Client: My target is holo-[acyl-carrier-protein] synthase from Orientia tsutsugamushi: MIYGIGTDIIHIPRIEQLINKYSTKFINRILGKNEITIYQSLSIKQQTNFVAKRFAGKESVAKAIGTGITSSLLLRDIEILNNNLGKPIVYIPNAAKILLNNIKLTEYKIDISLSDDYPLAIAFTVISASI

The starting nanobody, numbered sequentially along the chain, is: EVQVVESGGGLVQPGGSLRLSCAASGFTSPNGVTFIAWYRQAPGNQHERVAIITVEGNANYPDSVKGRFTISRDNAKNTGYLQMNSLKSEDTAVYYCARKIIDANKYTETDYWGQGTQVTVSS

Co-folded model of the target and the binder:
């Protein structure tokens, strides 16, 4: 059964402007530690796309959970990392796991799709449960 | 359980080359490994990361080895490699492979380290 869905669209030039203006402060607000490691290994062009997709991705995850981004679910606390097949995998913090348990969602799967076609990046998240 | 095993260390003359391998076993899911990194430690020194590679193949190196060391990975074999060229006496150390395993189903992350392989560069 589908518990929730989330989608988000972001304007890539807006992300580029925020990176140019705030640099490390902006990156640290959006990316978790594993994502920062990836980010630092990318070219400058790839970095902007990476951040835009992750921003849209994390917003879509928070929408699918049902809370949006809050003081207890920050963008940097959600990580989206590719597996060895290139599939994006969502990692949520313990606080989000506790929230899902509080609404009796103990067996769930989070699936995400990311796409970009300049100037837009889009993300779509599905949270499904076996119960 | 995950096991990480380094191989390919040894004795080499300055200017020589070695290729280190980092094999992982006990790994059952393609979702579990995001990074492969190589660290080295000489006696009396702290660990130094000398290479890291993402699952997509993007690599990063410190200035001390950039241009001489190349990290690569074979995702199908769960194996990482460190090609070390133009070796210097300063490269003498125990080299450790570290693998970060992130389990999507449990949403946990763990760093696994090999036992290390000795690289000695002596004239």
């Amino acid at each position: 059964m589908i518990y929730g869905i989330g989608t988000d669209i972001i304007h890539i030039p807006r992300i580029e402007q925020l990176i140019n203006k705030y640099s490390t402060k902006f990156i640290n607000r959006i990316l978790g530690k594993n994502e920062i490691t990836i980010y630092q290994s990318l070219s400058i062009k790839q970095q902007t796309n990476f951040v835009a997709k992750r921003f849209a991705g994390k917003e879509s995850v928070a929408k699918a959970i049902g809370t949006g981004i809050t003081s207890s679910l920050l963008l940097r606390d959600i990580e989206i990392l590719n597996n060895n097949l290139g599939k994006p995998i969502v990692y949520i913090p313990n606080a989000a796991k506790i929230l899902l348990n509080n609404i009796k969602l103990t067996e769930y799967k989070i699936d995400i799709s990311l796409s970009d076609d300049y100037p837009l990046a889009i993300a779509f998240t599905v949270i499904s449960a076996s119960i | 359980e995950v096991q990480v095993v380094e191989s390919g260390g040894g004795l080499v003359q300055p200017g020589g080359s070695l290729r280190l391998s980092c094999a992982a076993s006990g790994f059952t899911s393609p979702n579990g490994v995001t990074f492969i990194a190589w660290y080295r430690q000489a006696p009396g020194n702290q660990h130094e990361r000398v290479a890291i590679i993402t699952v997509e193949g993007n690599a990063n190196y410190p200035d001390s080895v950039k241009g001489r060391f190349t990290i690569s990975r074979d995702n199908a074999k769960n194996t990482g490699y460190l090609q070390m060229n133009s070796l210097k006496s300063e490269d003498t150390a125990v080299y450790y492979c570290a693998r970060k395993i992130i389990d999507a189903n449990k949403y946990t992350e763990t760093d696994y380290w090999g036992q290390g392989t000795q690289v000695t560069v002596s004239s």

Consultant: All structures and binding effects here are computed estimates, and none has been tested by experiment.

Client: After p.Lys106Arg, how well does this nanobody bind?

Consultant: Less well than before, by prediction. In the binder's CDR3, Lys106 makes a backbone hydrogen bond to target Lys97. With arginine, the binder cannot be placed reliably on the target, so the contacts offer no explanation. The starting design remains the current lead.

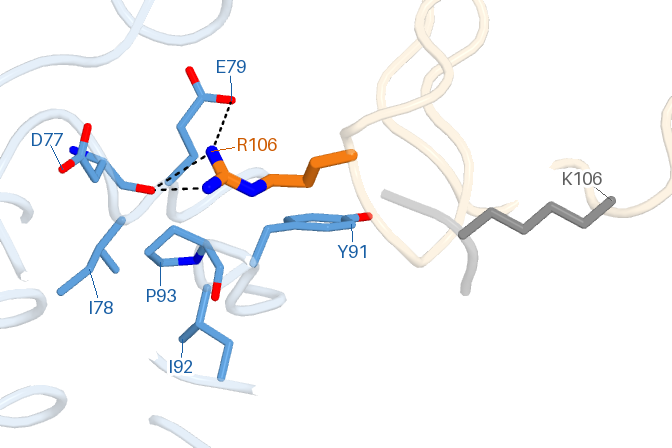
The p.Lys106Arg site near target Glu79 and Tyr91, with the old binder overlaid on the new pose, the old side chain gray, the new one orange and target residues blue. Only one of the repeated predictions is pictured each time, with dashes for its possible hydrogen bonds; some don't hold up in repeat predictions, and the text doesn't count them.

Client: Does the p.Lys106Asp variant bind more tightly than the current lead?

Consultant: Yes, it is predicted to, and it becomes the current lead. Asp106 only grazes target Lys97, but binder Thr34, Tyr107 and the Asp103 backbone gain hydrogen bonds to target Asn84, Asn34 and Tyr91, respectively. These may outweigh some lost packing by binder Phe35 and Ala104.

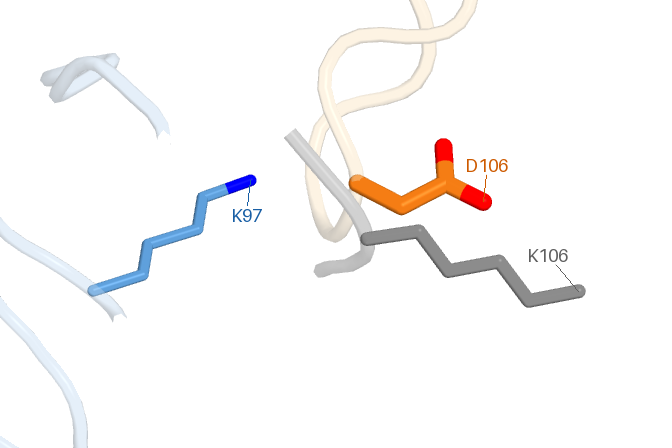
The p.Lys106Asp substitution with target Lys97.

Client: Does p.Glu56Leu lose or gain affinity relative to the current lead?

Consultant: It loses predicted affinity and is set aside. In CDR2, Glu56 hydrogen-bonds to target Asn82, whereas leucine can only rest against it. Other contacts shift too, with binder Val33 leaving target Tyr91, so the exchange seems unfavorable in this background.

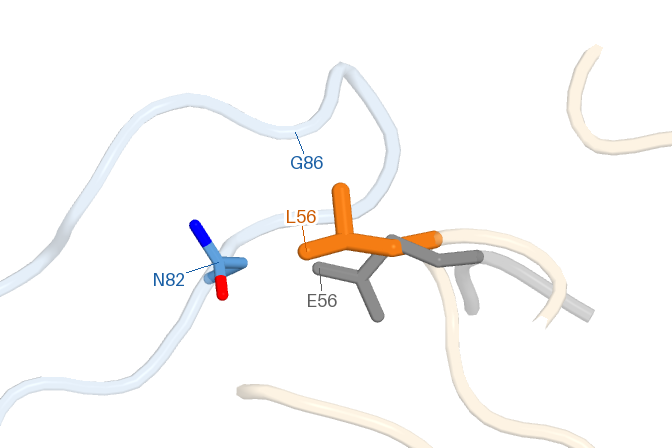
The p.Glu56Leu substitution with target Asn82 and Gly86.

Client: True or false: p.Tyr107Gly strengthens binding.

Consultant: False; modeled binding is essentially unchanged, and the current lead stays. CDR3 loses the tyrosine's hydrogen bonds to target Asn34 and Glu79 and most of its contact with target Tyr91. Gains elsewhere may compensate, including a hydrogen bond from binder Ser29 to target Asn84.

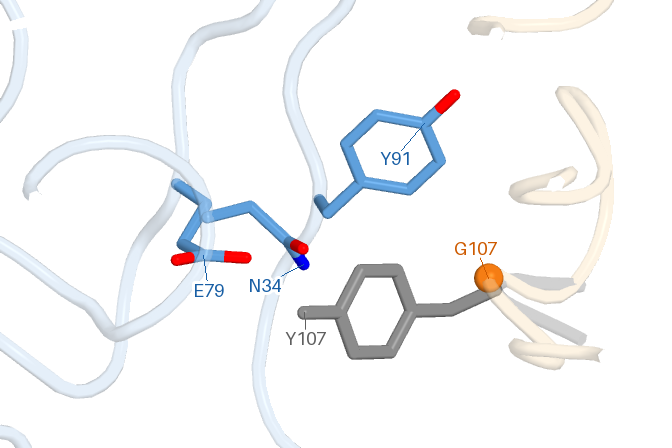
The p.Tyr107Gly substitution with target Asn34, Glu79 and Tyr91.

Client: Does p.Gly32Asp + p.Val55Thr + p.Asn60Ile + p.Tyr107Gly improve affinity?

Consultant: Yes, predicted affinity improves greatly, and all four substitutions carry forward. In CDR2, Ile60 gives up asparagine's hydrogen bond to the target Gln40 backbone and lies against target Thr37, Gln40 and Ser41. A branched nonpolar side chain may cover this helix face better.

Binder Thr55 keeps valine's contacts with target Asn83 and Asn84 but loses Asn82. Binder residue 32 only skims target Asn83 and Asn84 either way, and Gly107 again sheds the tyrosine's bonds. This variant alone cannot assign credit to any one substitution.

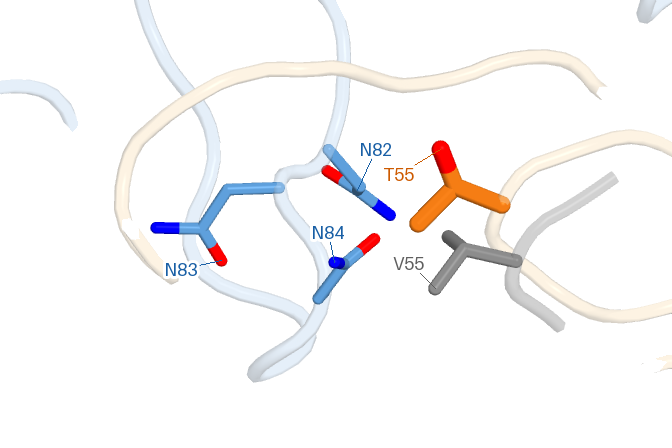
The p.Val55Thr substitution with target Asn82, Asn83 and Asn84.

Client: How well does the nanobody bind after p.Asp106Arg?

Consultant: About as well as before, by prediction, so Asp106 stays. Both residues hydrogen-bond to target Lys97 through their backbone, which may be why reversing the charge matters little here.

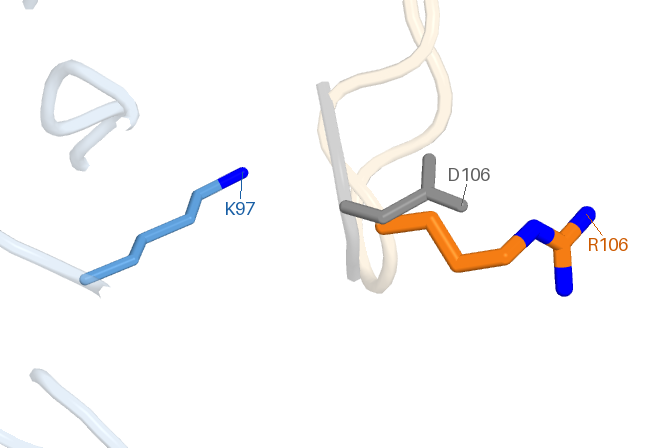
The p.Asp106Arg substitution with target Lys97.

Client: Does the p.Pro30Val variant bind more tightly than the current lead?

Consultant: No, it is expected to bind just as tightly, and it is not kept. In CDR1, valine preserves proline's nonpolar contact with target Leu85. A backbone-to-backbone hydrogen bond with target Asn84 disappears at no evident cost.

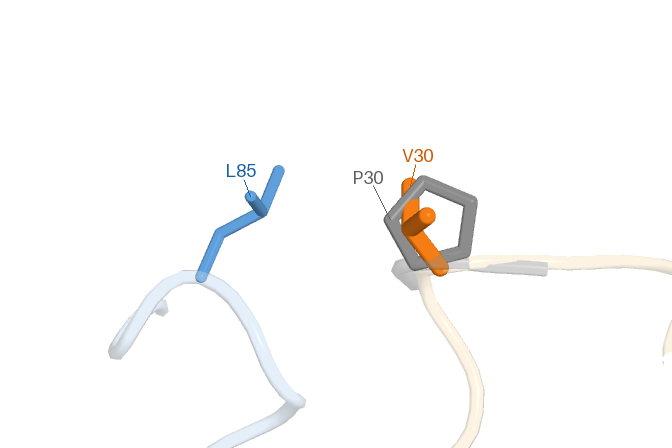
The p.Pro30Val substitution with target Leu85.

Client: Does p.Ala104Leu lose or gain affinity?

Consultant: It loses a great deal of predicted affinity and is dropped. Ala104 in CDR3 lies just at the edge of target Ile89 and Tyr91. Leucine settles against Ile89, but binder Pro30 loses its hold on target Asn84 and Leu85. Fitting leucine may displace CDR1, though that may not explain so large a drop.

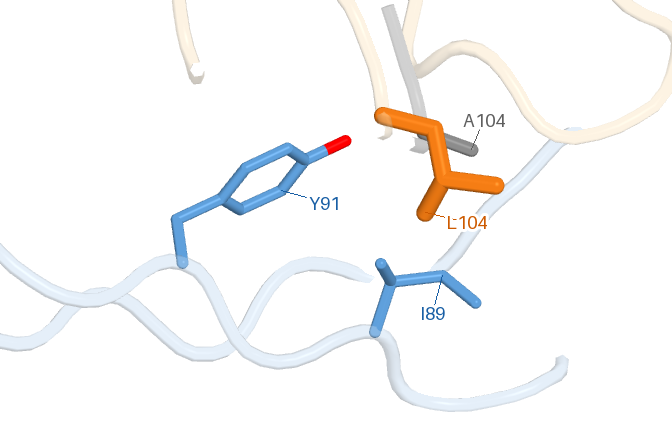
The p.Ala104Leu substitution with target Ile89 and Tyr91.

Client: True or false: p.Asn31Glu + p.Asp32Gly + p.Thr34Val + p.Asp106Arg strengthens binding.

Consultant: False; computed binding gets much weaker, so none is kept. Valine lacks the hydroxyl of binder Thr34, and the hydrogen bond to target Asn84 goes. Binder Arg106 has no lasting contact, although the Gly107 backbone takes over the bond to target Lys97. Binder residues 31 and 32 stay marginal near target Asn83, while Pro30 loses its contacts. A loosened CDR1 is plausible, but no single substitution can be blamed.

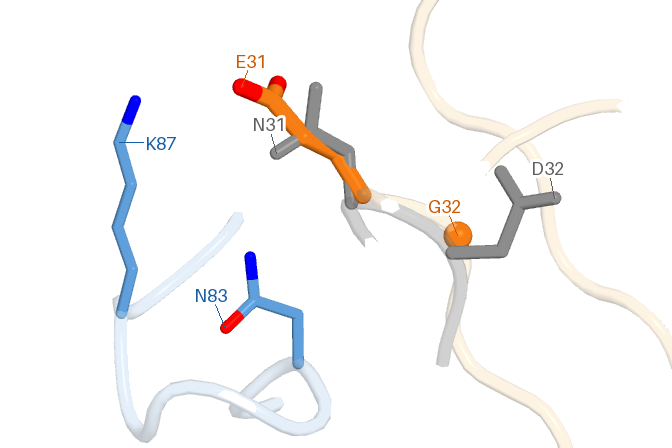
The p.Asn31Glu + p.Asp32Gly substitutions with target Asn83 and Lys87.

Client: Does p.Pro30Ser improve affinity?

Consultant: No, predicted affinity is steady, and Pro30 stays. Like valine, serine keeps the contact with target Leu85 and loses the backbone bond to target Asn84, which now hydrogen-bonds with binder Thr55. Proline's ring appears dispensable.

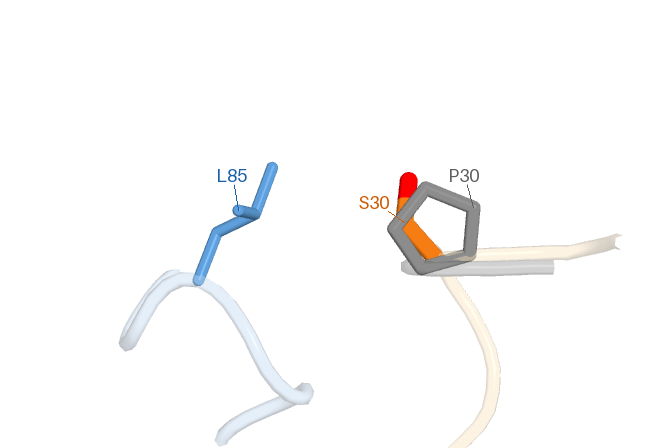
The p.Pro30Ser substitution with target Leu85.

Client: After p.Ala104Phe, how well does it bind?

Consultant: About as well as before in the model, so Ala104 stays. Phenylalanine, like alanine, only brushes target Ile89 and Tyr91, and binder Asp32 gains a backbone bond with target Asn84. Since this large ring is tolerated, size alone cannot explain the result with leucine.

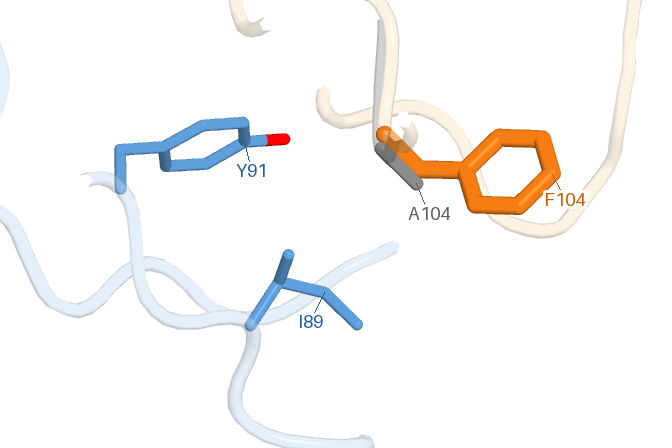
The p.Ala104Phe substitution with target Ile89 and Tyr91.

Client: Does p.Glu56Leu, made on the current lead, give tighter binding?

Consultant: Yes, predicted binding is tighter, and this variant becomes the current lead. Leucine again gives up the hydrogen bond to target Asn82 while resting against it. This time binder Thr55 gains a hydrogen bond to the Asn82 backbone, and binder framework residue Asn75 meets target Asn84. Position 55 was valine in the earlier variant, so this neighbor may explain the reversal, although three other positions also differ.

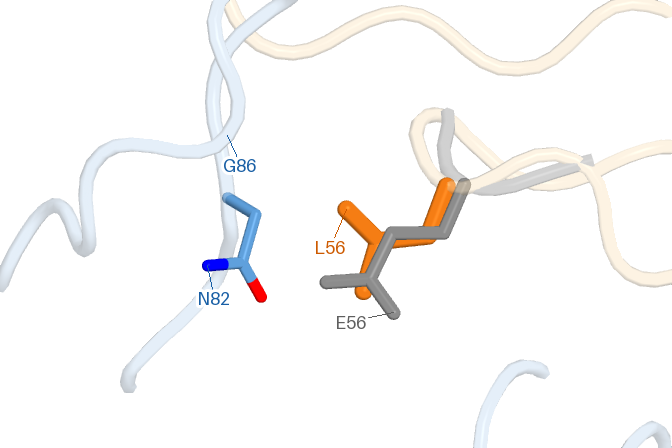
The p.Glu56Leu substitution with target Asn82 and Gly86.

Client: With Leu56 in the binder, does p.Asp106Arg lose or gain affinity?

Consultant: Neither gain nor loss is predicted, and Asp106 stays. The backbone bond to target Lys97 survives again. This argues against simple charge attraction as the reason for aspartate's earlier benefit.

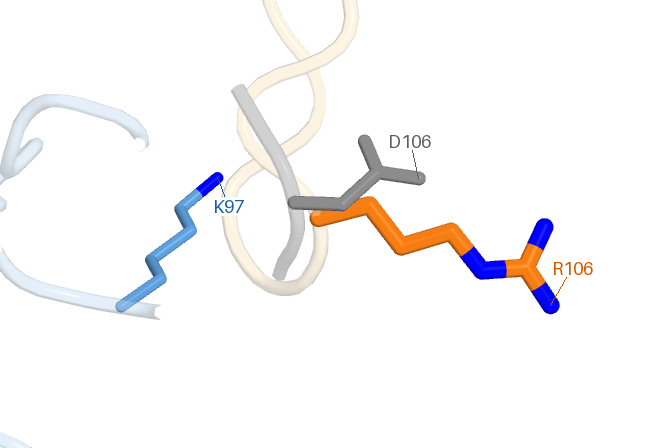
The p.Asp106Arg substitution with target Lys97.

Client: True or false: p.Thr28Ile strengthens binding.

Consultant: False; expected binding is essentially unchanged, and Thr28 stays. Neither side chain at this CDR1 position engages the target consistently, and the contact shifts elsewhere appear to balance out.

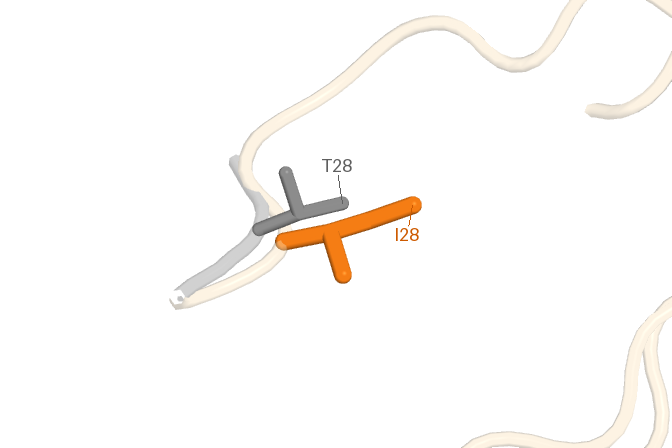
The p.Thr28Ile substitution, with no target residue near enough to draw.

Client: Does p.Ile60Asn improve affinity?

Consultant: No, predicted affinity drops, so Ile60 stays. Asparagine recovers its hydrogen bond to the target Gln40 backbone and still meets Ser41, but lacks isoleucine's packing against target Thr37 and Gln40. This reversion isolates one of the four substitutions adopted together and suggests that covering the helix is worth more than that polar bond.

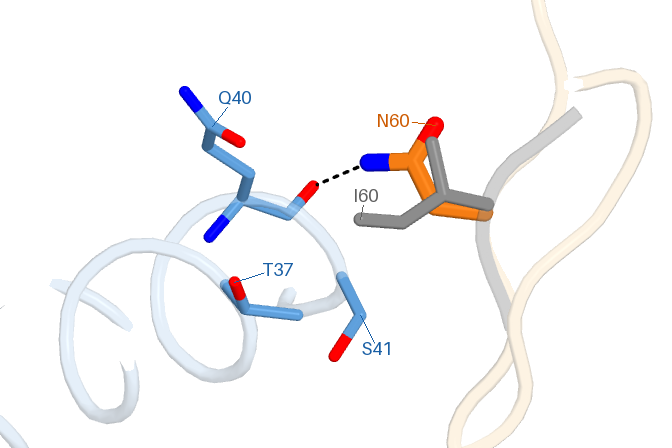
The p.Ile60Asn substitution with target Thr37, Gln40 and Ser41.

Client: How well does it bind after p.Val33Tyr?

Consultant: Far less well, by prediction, so Val33 stays. This CDR1 valine nestles against a hydrophobic patch of target Leu81, Ile89 and Tyr91. Tyrosine instead meets target Ile38, Leu81 and Asn82, while binder Pro30 and Thr55 lose hydrogen bonds. The ring is probably too large for valine's place.

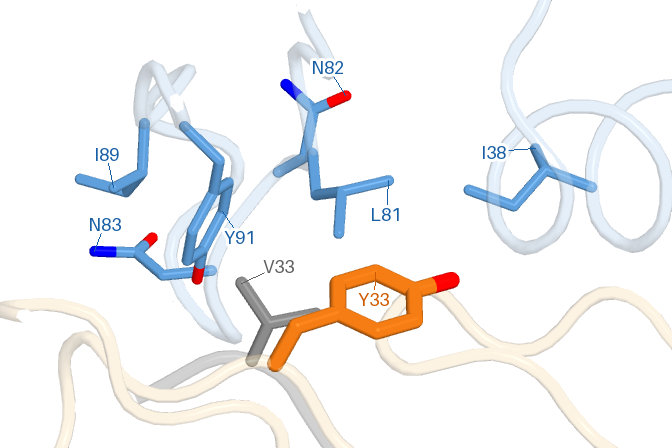
The p.Val33Tyr substitution with target Ile38, Leu81, Asn82, Ile89 and Tyr91.

Client: Does the p.Pro30Ala + p.Asp32Gly + p.Thr34Leu + p.Leu56Asn variant bind more tightly than the current lead?

Consultant: No, it is modeled to bind less tightly and is set aside. Binder Leu34 trades threonine's hydrogen bond to target Asn84 for packing against target Asn34 and Leu81. Binder residues 30, 32 and 56 no longer keep contact with the target's Asn82 to Leu85 stretch, and binder Val33 leaves target Leu81 and Tyr91. The individual effects cannot be separated.

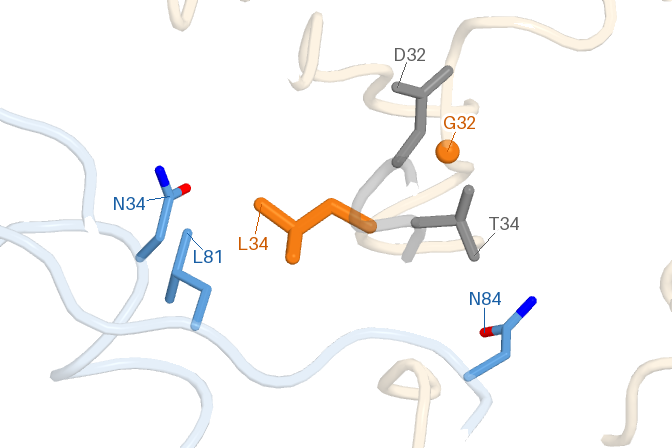
The p.Asp32Gly + p.Thr34Leu substitutions with target Asn34, Leu81 and Asn84.

Client: Does p.Glu109Gln lose or gain affinity?

Consultant: Neither, according to the prediction, and Glu109 stays. This CDR3 glutamate hydrogen-bonds to target Asn34 but sits near the like charge of target Glu79. Glutamine removes the repulsion and loses the bond, and the two effects may cancel.

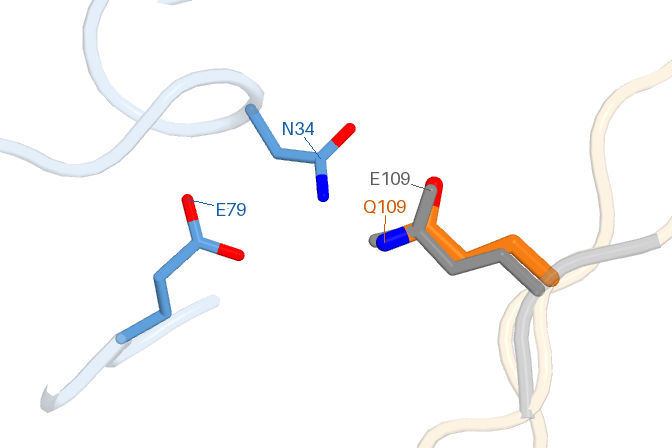
The p.Glu109Gln substitution with target Asn34 and Glu79.

Client: True or false: p.Leu56Ser strengthens binding.

Consultant: False; predicted binding gets weaker, so Leu56 stays. Serine seems too short to maintain leucine's contact with target Asn82. Binder Thr55 also loses its bond to that residue's backbone, and binder Pro30 lets go of target Asn84 and Leu85.

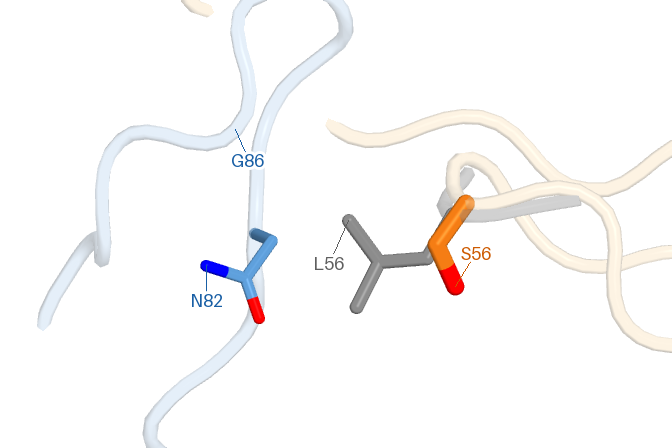
The p.Leu56Ser substitution with target Asn82 and Gly86.

Client: Which design ranks best overall?

Consultant: The one carrying p.Gly32Asp + p.Val55Thr + p.Glu56Leu + p.Asn60Ile + p.Lys106Asp + p.Tyr107Gly. It is predicted to bind far better than the start, and its interface is modeled with confidence.

Its sequence is: EVQVVESGGGLVQPGGSLRLSCAASGFTSPNDVTFIAWYRQAPGNQHERVAIITTLGNAIYPDSVKGRFTISRDNAKNTGYLQMNSLKSEDTAVYYCARKIIDANDGTETDYWGQGTQVTVSS

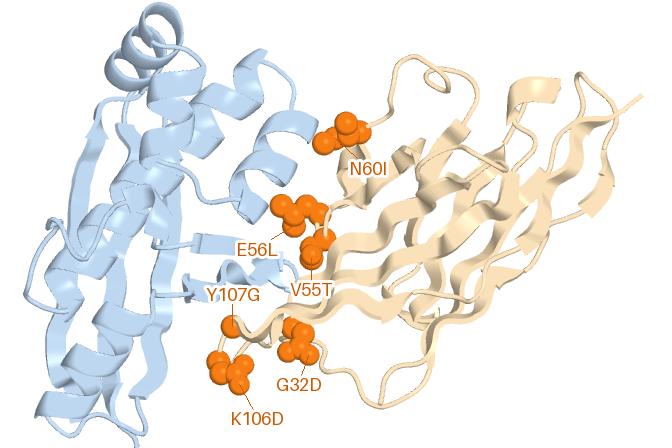
The whole final complex, with the target pale blue, the binder pale orange and side chains that differ from the start as orange spheres.

Client: What does this target want from a binder?

Consultant: The predictions favor well-fitted nonpolar side chains in three places. The target's helix from Asn34 to Ser41 takes binder Ile60 and Phe35, although Phe35 is never varied. The target's Leu81, Ile89 and Tyr91 patch suits a compact Val33. Target Asn82 favors Leu56 over serine, and over glutamate only in the later background containing Thr55.

Around these, the favored design supplies polar partners. Binder Asn31, Thr34, Thr55 and Arg73 hydrogen-bond to the target's Asn82 to Asn84 stretch, and binder Lys100 and Glu109 to target Asn34. The backbones of binder Ile102 and Asp106 bond to target Tyr91 and Lys97, respectively. Aspartate outranks the starting lysine at 106, while arginine ranks lower at first and matches aspartate later. Binder positions 28, 30, 107 and 109 tolerate the single substitutions tried.

In the binder, the predictions disfavor tyrosine at 33, leucine at 104, asparagine at 60 and serine at 56. Replacing Thr34 also calls for caution, though that evidence comes only from combined substitutions.